Researcher: An arginine lies on a strand in the middle of this site, right beside a glutamate of opposite charge. The target is an AIG1-type G domain-containing protein from Cyprinidae, possibly a single domain of it, and the binder is a two-helix minibinder of 63 residues.

Target: MIIVLLGKSVSENSRVGNFILGRAAFDSEAPPDVVERVGGRLKDRHVIIINSPQLLQTNISDHQITQTVRECVSLSDPGPHVIVLLLEHEQCSTEEQERVEKLLDSFSERLFQHTMVLSTQEPTETNDILQEIIQKCSDRHFSLQRSSSPDDLLRAFEDIVKMNDGRHLDVGHFSRSS

Starting binder: MTEEELEELYQLMREESRNLQRIYRRAERDGELSEEEAERVRSMIRRMMRFAEYLGERIFFGQ

Predicted structure:
Amino acid sequence: MIIVLLGKSVSENSRVGNFILGRAAFDSEAPPDVVERVGGRLKDRHVIIINSPQLLQTNISDHQITQTVRECVSLSDPGPHVIVLLLEHEQCSTEEQERVEKLLDSFSERLFQHTMVLSTQEPTETNDILQEIIQKCSDRHFSLQRSSSPDDLLRAFEDIVKMNDGRHLDVGHFSRSS
Amino acid sequence: MTEEELEELYQLMREESRNLQRIYRRAERDGELSEEEAERVRSMIRRMMRFAEYLGERIFFGQ
Repeated sequence: MIIVLLGKSVSENSRVGNFILGRAAFDSEAPPDVVERVGGRLKDRHVIIINSPQLLQTNISDHQITQTVRECVSLSDPGPHVIVLLLEHEQCSTEEQERVEKLLDSFSERLFQHTMVLSTQEPTETNDILQEIIQKCSDRHFSLQRSSSPDDLLRAFEDIVKMNDGRHLDVGHFSRSS
Repeated sequence: MTEEELEELYQLMREESRNLQRIYRRAERDGELSEEEAERVRSMIRRMMRFAEYLGERIFFGQ
């Protein structure tokens, strides 16, 4: 099972990746512009994590988005089964929504069929923009708490795989000059 | 290889792949790479990460 973590915080991406792998596989002080592929197990399931802590940052140009998407696709070979958008209630704005929409245009229309939202902080209030993104992901949202079970997260991933008949996302073609 | 050598190689491959990514991103940003050169470098980074993944599987999940 190939899982892509998209976020804007090295520390939060590392925390989530380490929770999934059950070990200190990712460094919270790593450079944000590094994409890594690390294998492990979530319970008895073999998983591969593609960690990209920079893709949801709003200060990235359209060229940088295209380049980083190409790298994530290249590193997710043969293609991801699950996309995880690390988004927080109080930090989700129209800029984040536009970034998510640009990512979809860069990958494929089918990206939402493989995607869930993951939050690490308890919401203090409703965020309408985040709710719109969650709705596009077929209401797939996981709130990762200190008491959260690896079983519940694995079940969420397996539900996505089952809904896609065990198929990974077909990696989009990259634009090529002919 | 000994278990110690395997761990050292695993960490080395991860470190070198990170360093190559940083160099690649700087060179690409500065316009120093053609599209063909950029693709070759991306392919090398991918192969290094796949090797590090293989080594990690041997270390953490046995042979």

Modeller: Those are the target's Arg37 and Glu36. Every structure and change in binding here is computed, with no measurement to confirm it. Each candidate is built on, and compared with, the template, meaning the best design so far.

Researcher: The binder's Arg22, in helix 1, rests against the target's Pro31. Should I expect R22Q to leave binding intact, or change it?

Modeller: Change it for the better, by prediction, so this becomes the template. Gln22 keeps Pro31, adds the target's Val34 and hydrogen-bonds to its Asp33. A shorter, neutral side chain may fit this loop more snugly.

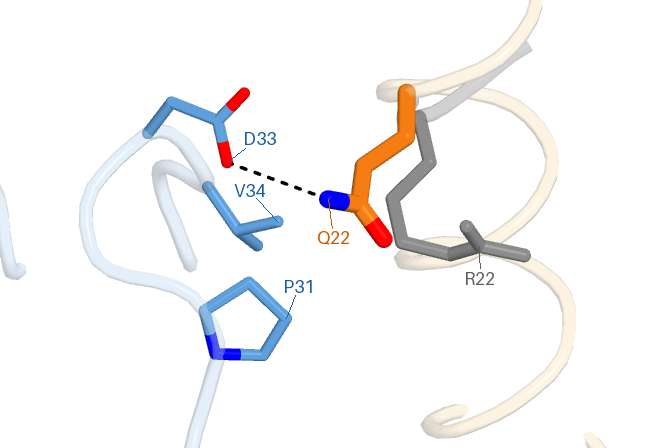
R22Q by Pro31, Asp33 and Val34, with the old side chain gray, the new one orange and target residues blue. Here and below, any dashes link polar atoms that lie close in one sampled model; only those that persist from model to model count as bonds in the text.

Researcher: The binder's Tyr24 grazes the target's Glu71, and its Glu53, in helix 2, forms a salt bridge with Arg37. What's the verdict on Y24F/E53R?

Modeller: Very unfavourable, with much weaker predicted binding and no reliable placement. An arginine facing Arg37 would turn attraction into repulsion, though the substitutions aren't separated.

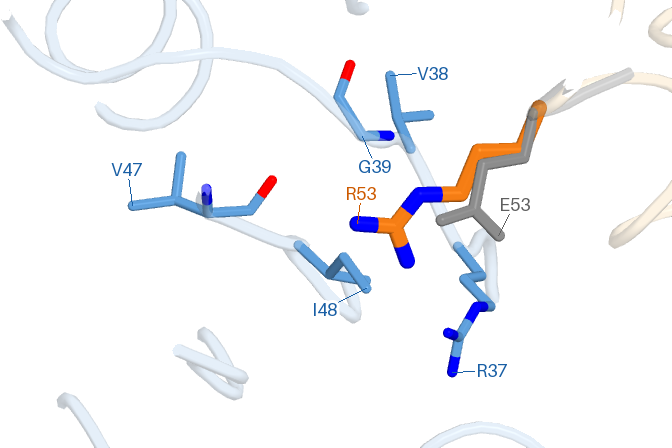
E53R overlaid on the template's pose, near target Arg37, Val38 and Gly39.

Researcher: The binder's Arg18 touches Val34 and pairs with Glu36, Arg42 lies against the target's Arg70, and Arg46 meets its Ser74 and Leu75. Is R18Q/R42L/R46H a help, a hindrance or neither?

Modeller: A predicted hindrance. Gln18 has only a hydrogen bond to Glu36, Leu42 moves to Glu71, and His46 keeps Leu75 but loses Ser74. The lost charge pairing may outweigh any relief from removing a positive charge beside Arg70.

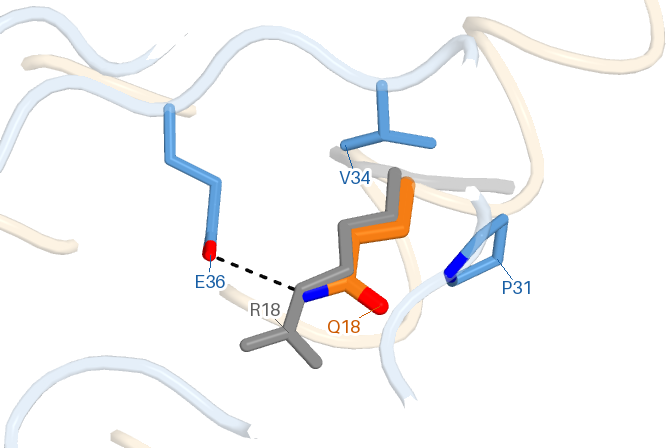
R18Q with target Pro31, Val34 and Glu36.

Researcher: Take Arg18 again, with the binder's Arg25, which bonds to the target's Asp33 backbone, Thr68 and Glu71, and its Arg50, which lies on Arg37. After R18H/R25N/R50N, does binding go down?

Modeller: Yes, predicted binding falls steeply and the pose shifts. His18 bonds to the Arg37 backbone, Asn25 holds only Glu71, and Asn50 hardly reaches Arg37. The binder's Gln21 also loses its hydrogen bond to the target's Val35 backbone. Giving up the salt bridges to Glu36 and Glu71 probably contributes.

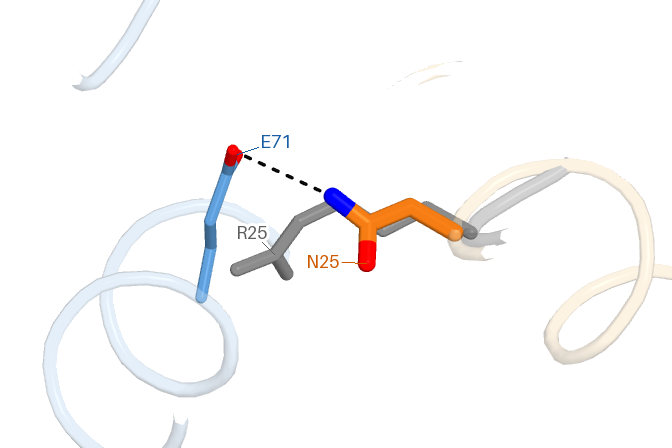
R25N by target Glu71, with the old binder overlaid on the new pose.

Researcher: R25S/E35I alters that same Arg25, plus the binder's Glu35, which has no lasting target contact. Should I expect a change?

Modeller: Yes, for the worse in the predictions. Ser25 just brushes Asp33, and Ile35 stays clear of the target. Serine is probably too short to span the target's loop and helix as arginine does.

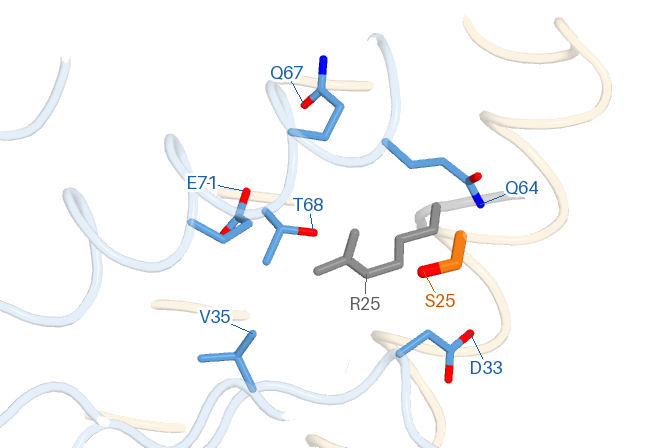
R25S among target Asp33, Gln67, Thr68 and Glu71.

Researcher: Back to the binder's Tyr24, at the edge of Glu71, and Glu53, paired with Arg37. What's the verdict on Y24M/E53D?

Modeller: Favourable: predicted binding improves, and both substitutions enter the template. Met24 still only grazes Glu71. Asp53 keeps the salt bridge, presses against Arg37 and hydrogen-bonds to the target's Gly39 backbone. The shorter acid may suit the strand better, but the credit belongs to the pair.

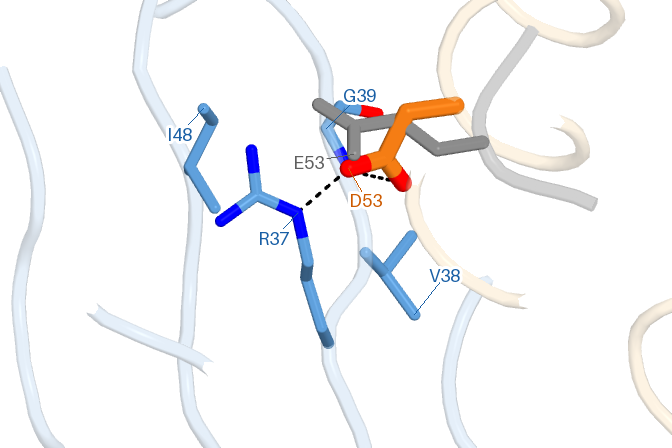
E53D beside target Arg37, Val38 and Gly39.

Researcher: The binder's Gln22 holds the Pro31 loop, and its Met49 covers the target's Glu36, Arg37 and Leu75. Does Q22R/M49A help or hinder?

Modeller: Neither, really, as modelled, and the template stays. Arg22 touches only Val34, and Ala49 only Arg37. The contacts don't explain why these losses cost so little, and they caution against treating Gln22 as essential.

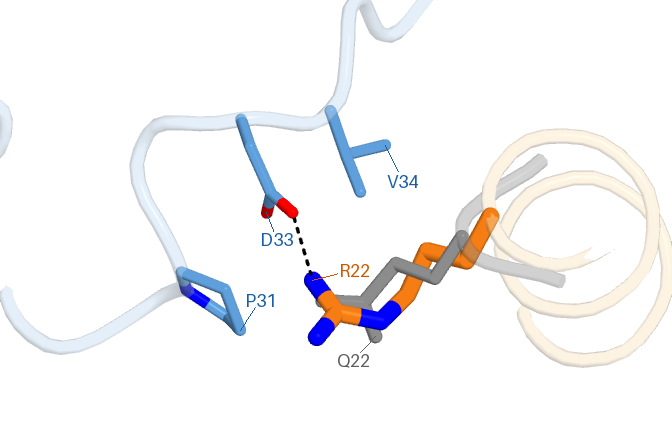
Q22R with target Pro31, Asp33 and Val34.

Researcher: The binder's Arg42 sits against Arg70 and Glu71, and its Phe61 against the target's Gly40 and Arg41. Does binding drop after R42K/F61L?

Modeller: Yes, it is predicted to drop. Lys42 makes no lasting contact, while Leu61 keeps both neighbours and adds the target's His46. Binder Gln21 and Arg25 also lose some hold on the target's helix. Arginine's broad tip may sit better there than lysine's, though losing the aromatic ring could matter too.

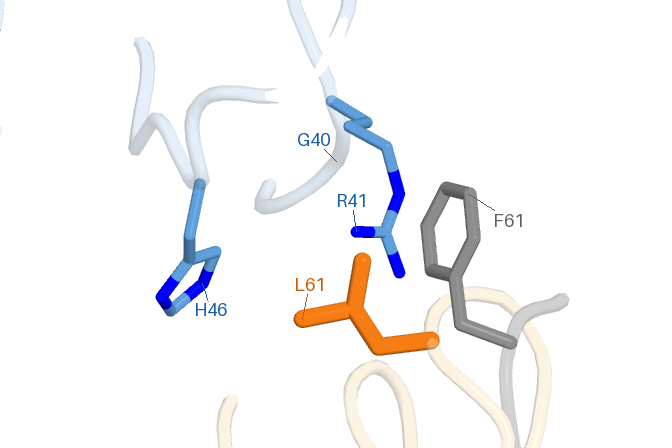
F61L near target Gly40, Arg41 and His46.

Researcher: The binder's Ile23 has no regular contact with the target. Should I expect I23L to leave binding intact?

Modeller: Intact, by prediction, and it isn't carried forward. Leu23 is also out of reach, and such a similar side chain probably disturbs little.

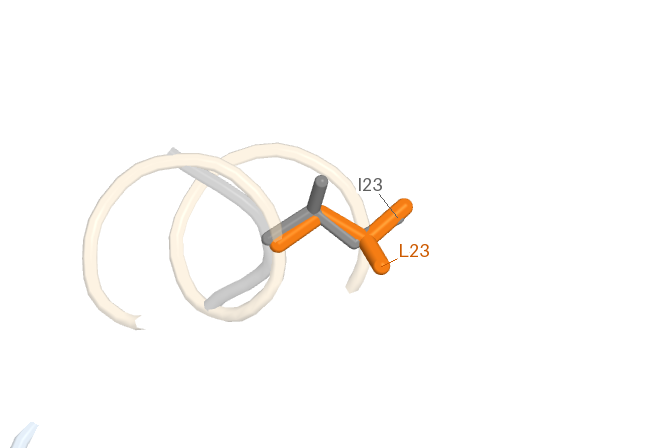
I23L, with no target residue close enough to draw.

Researcher: The binder's Tyr10 skims the target's Arg23 and Val38, Met24 skims Glu71, and Glu28 bonds to the target's Gln67 and pairs with Arg70. What's the verdict on Y10Q/M24L/E28D?

Modeller: Strongly unfavourable for predicted binding. Gln10 loses touch, Leu24 stays marginal, and Asp28 bonds to the target's His63 and Gln67 but gives up Arg70. Aspartate may be too short for that salt bridge, although any of these substitutions could contribute.

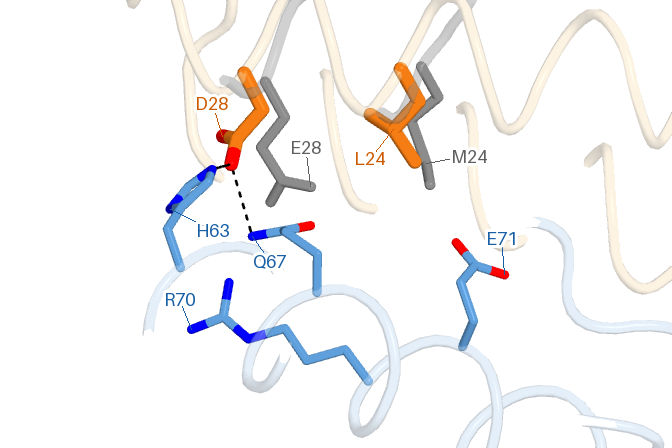
E28D and M24L with target His63, Gln67, Arg70 and Glu71.

Researcher: The binder's Gln21 nestles among Val34, Val35 and Glu71, bonding to the Val35 backbone. With Tyr10's light contact also changed, is Y10Q/Q21N a help or a hindrance?

Modeller: A large predicted hindrance, with no dependable pose. Asparagine may fall short of that backbone. However, Y10Q was in the previous candidate too, so the tyrosine may matter more than its contacts suggest.

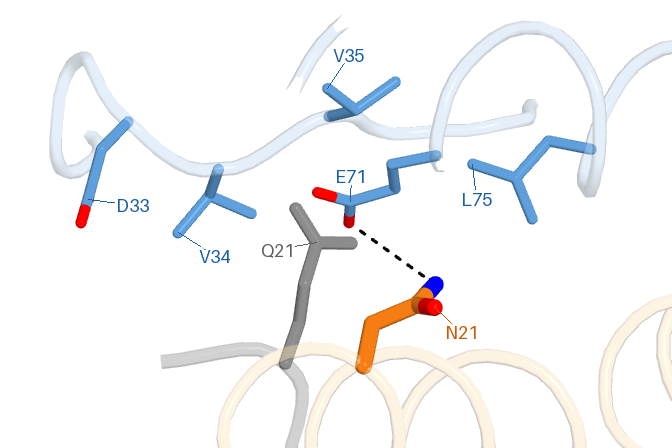
Q21N near target Val34, Val35 and Glu71.

Researcher: Q21E/E28L changes that backbone-bonding Gln21 and the Glu28 that pairs with Arg70. Does binding go down?

Modeller: Yes, sharply in the predictions, and the binder's position becomes uncertain. Glutamate lacks glutamine's hydrogen-bond donor and would put negative charge near Glu71, while leucine cannot form a salt bridge. Either could be responsible.

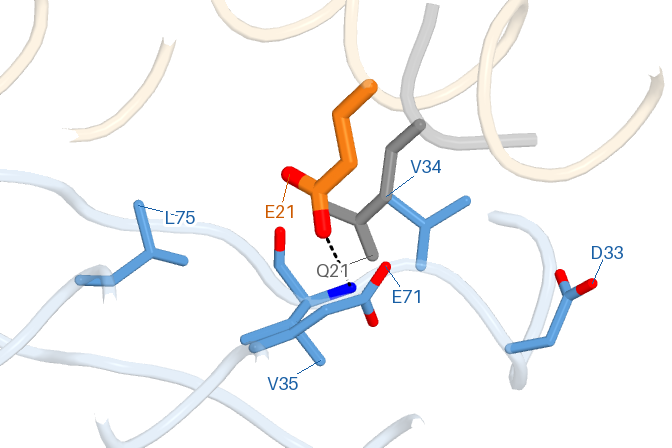
Q21E near target Asp33, Val35 and Glu71.

Researcher: On the binder, Tyr10 is near Arg23, Arg25 links Asp33 to Gln67 and Thr68, and Arg42 lies by Arg70 and Glu71. Should I expect Y10H/R25S/R42Q to change binding?

Modeller: Yes, much for the worse by prediction, with no trustworthy pose to inspect. Removing both arginines plausibly loosens the hold on the target's acidic patch and helix, but Tyr10 is replaced again too.

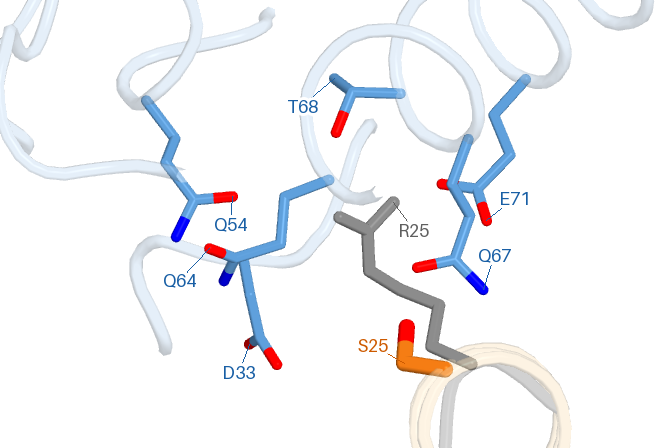
R25S overlaid on the template's pose, near target Asp33, Gln67 and Thr68.

Researcher: The binder's Phe60 leans on the target's Arg23. What's the verdict on F60Y?

Modeller: Very unfavourable, with far weaker predicted binding. Tyr60 still meets Arg23, and the binder's Glu57 gains a bond to His46, but its distant Gln21, Gln22 and Arg25 lose contacts. The added hydroxyl may nudge the whole binder, although the local contacts don't explain so large a fall.

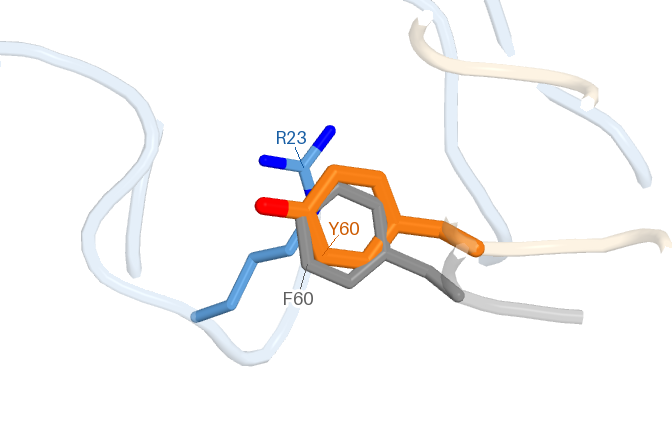
F60Y beside target Arg23.

Researcher: Next door, the binder's Phe61 lies over Gly40 and Arg41. Is F61Y a help, a hindrance or neither?

Modeller: Neither, as computed, so the template stands. Tyr61 keeps those contacts and hydrogen-bonds to the Arg41 backbone, but the binder's Arg50 loses a salt bridge to the target's Asp77, and Asp53 sits less closely on Arg37. Gains and losses may cancel.

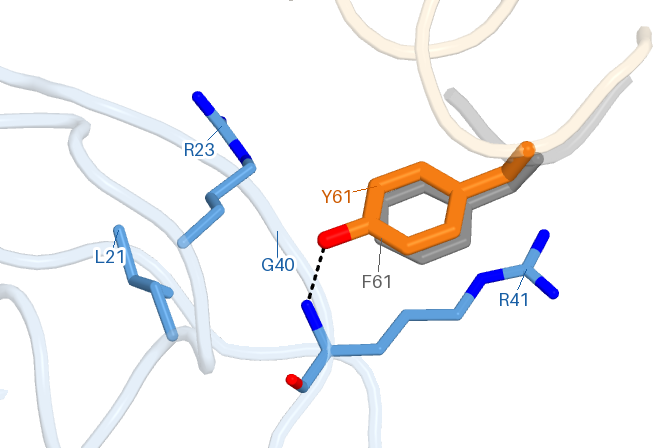
F61Y among target Leu21, Arg23, Gly40 and Arg41.

Researcher: The binder's Asp53 engages Arg37 and Gly39, while Phe60 covers Arg23. Does binding fall after D53N/F60K?

Modeller: Yes, predicted binding falls a long way, and no pose is convincing. Asparagine removes the charge that complements Arg37, and lysine would bring like charge to Arg23. Both are plausible causes.

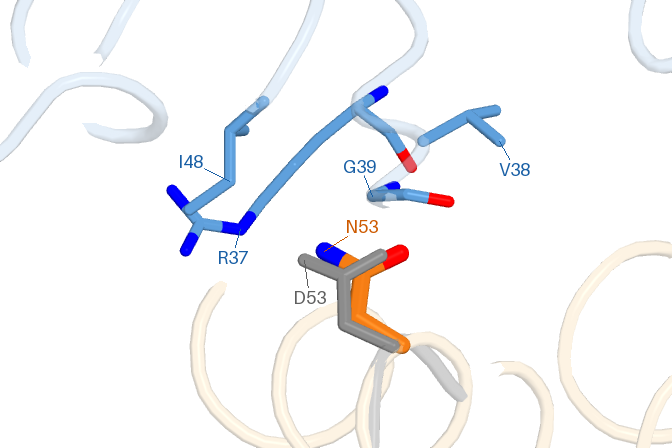
D53N overlaid on the template's pose, near target Arg37, Val38 and Gly39.

Researcher: The binder's Arg29 touches His63, Arg50 pairs with Asp77 while lying against Arg37, and Phe61 covers Gly40 and Arg41. Should I expect R29A/R50I/F61Y to leave binding intact, or change it?

Modeller: Change it for the better, by prediction, giving a new template. Ala29 just skirts His63 and Gln67. Ile50 gives up Asp77 but rests on Arg37 without repelling it, and Tyr61 bonds to Arg23 and the Arg41 backbone. F61Y alone was neutral, so the gain probably involves shedding one or both arginines near this basic surface.

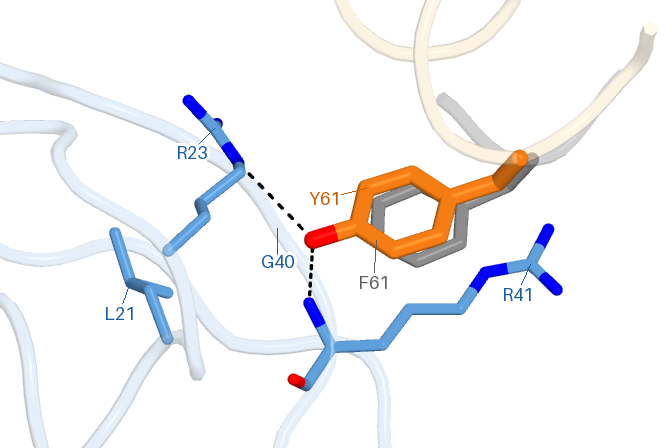
F61Y with target Leu21, Arg23, Gly40 and Arg41.

Researcher: The binder's Arg14 and Arg18 both pair with Glu36, Arg14 also bonds to the target's Ala25 backbone, and Phe60 sits on Arg23. What's the verdict on R14I/R18V/F60D?

Modeller: Highly unfavourable: predicted binding is much weaker, and the placement is unreliable. Glu36 would lose its charged partners and Arg23 its aromatic cover, which an aspartate apparently can't make up for.

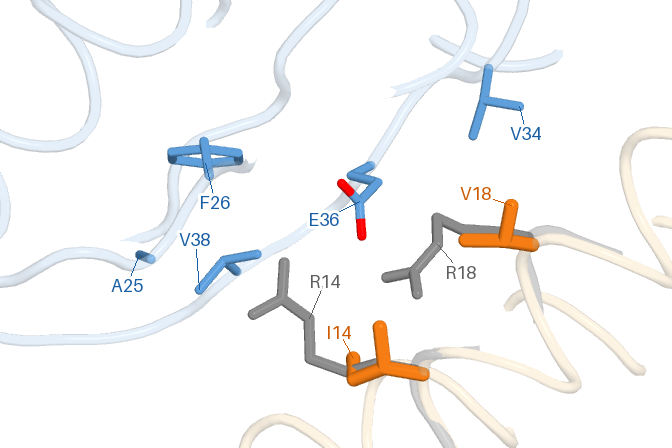
R14I and R18V overlaid on the template's pose, near target Ala25, Val34 and Glu36.

Researcher: Which design comes out best overall?

Modeller: The one carrying R22Q/Y24M/R29A/R50I/E53D/F61Y. It is predicted to bind far better than the start, with a confidently modelled interface.

Its sequence: MTEEELEELYQLMREESRNLQQIMRRAEADGELSEEEAERVRSMIRRMMIFADYLGERIFYGQ

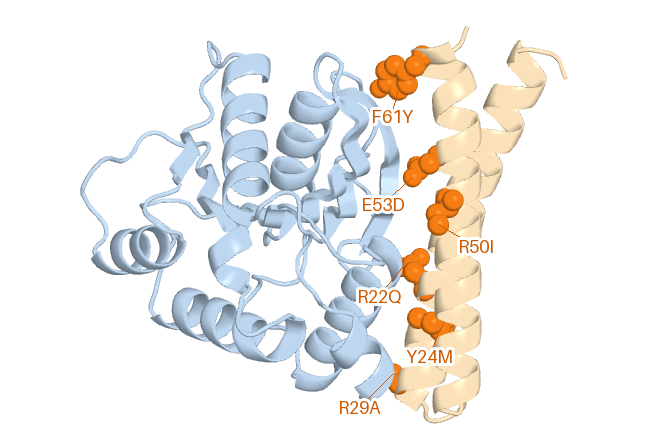
The whole final complex, with the target pale blue, the binder pale orange and side chains that differ from the start as orange spheres.

Researcher: So what does this target want from a binder?

Modeller: The predictions favour matching its charges patch by patch. On the binder's helix 1, that means arginines at 14 and 18 for Glu36, Gln21 for the Val35 backbone, a long Arg25 bridging Asp33 and Thr68, and Glu28 reaching Arg70. Glutamine at 22 is a less certain preference, and Tyr10 is best kept.

On helix 2, they favour an acid at 53, with aspartate in the best design, and a hydrophobic residue at 50, both facing Arg37. They also favour keeping Arg42 by Glu71, phenylalanine at 60 against the target's Arg23, and an aromatic ring at 61 over Gly40 and Arg41.

They disfavour shortening the polar side chains at binder positions 18, 21, 25 and 28, removing the negative charge at 53, and replacing Phe60, even with tyrosine. Most substitutions came in groups, so these preferences are largely inferences.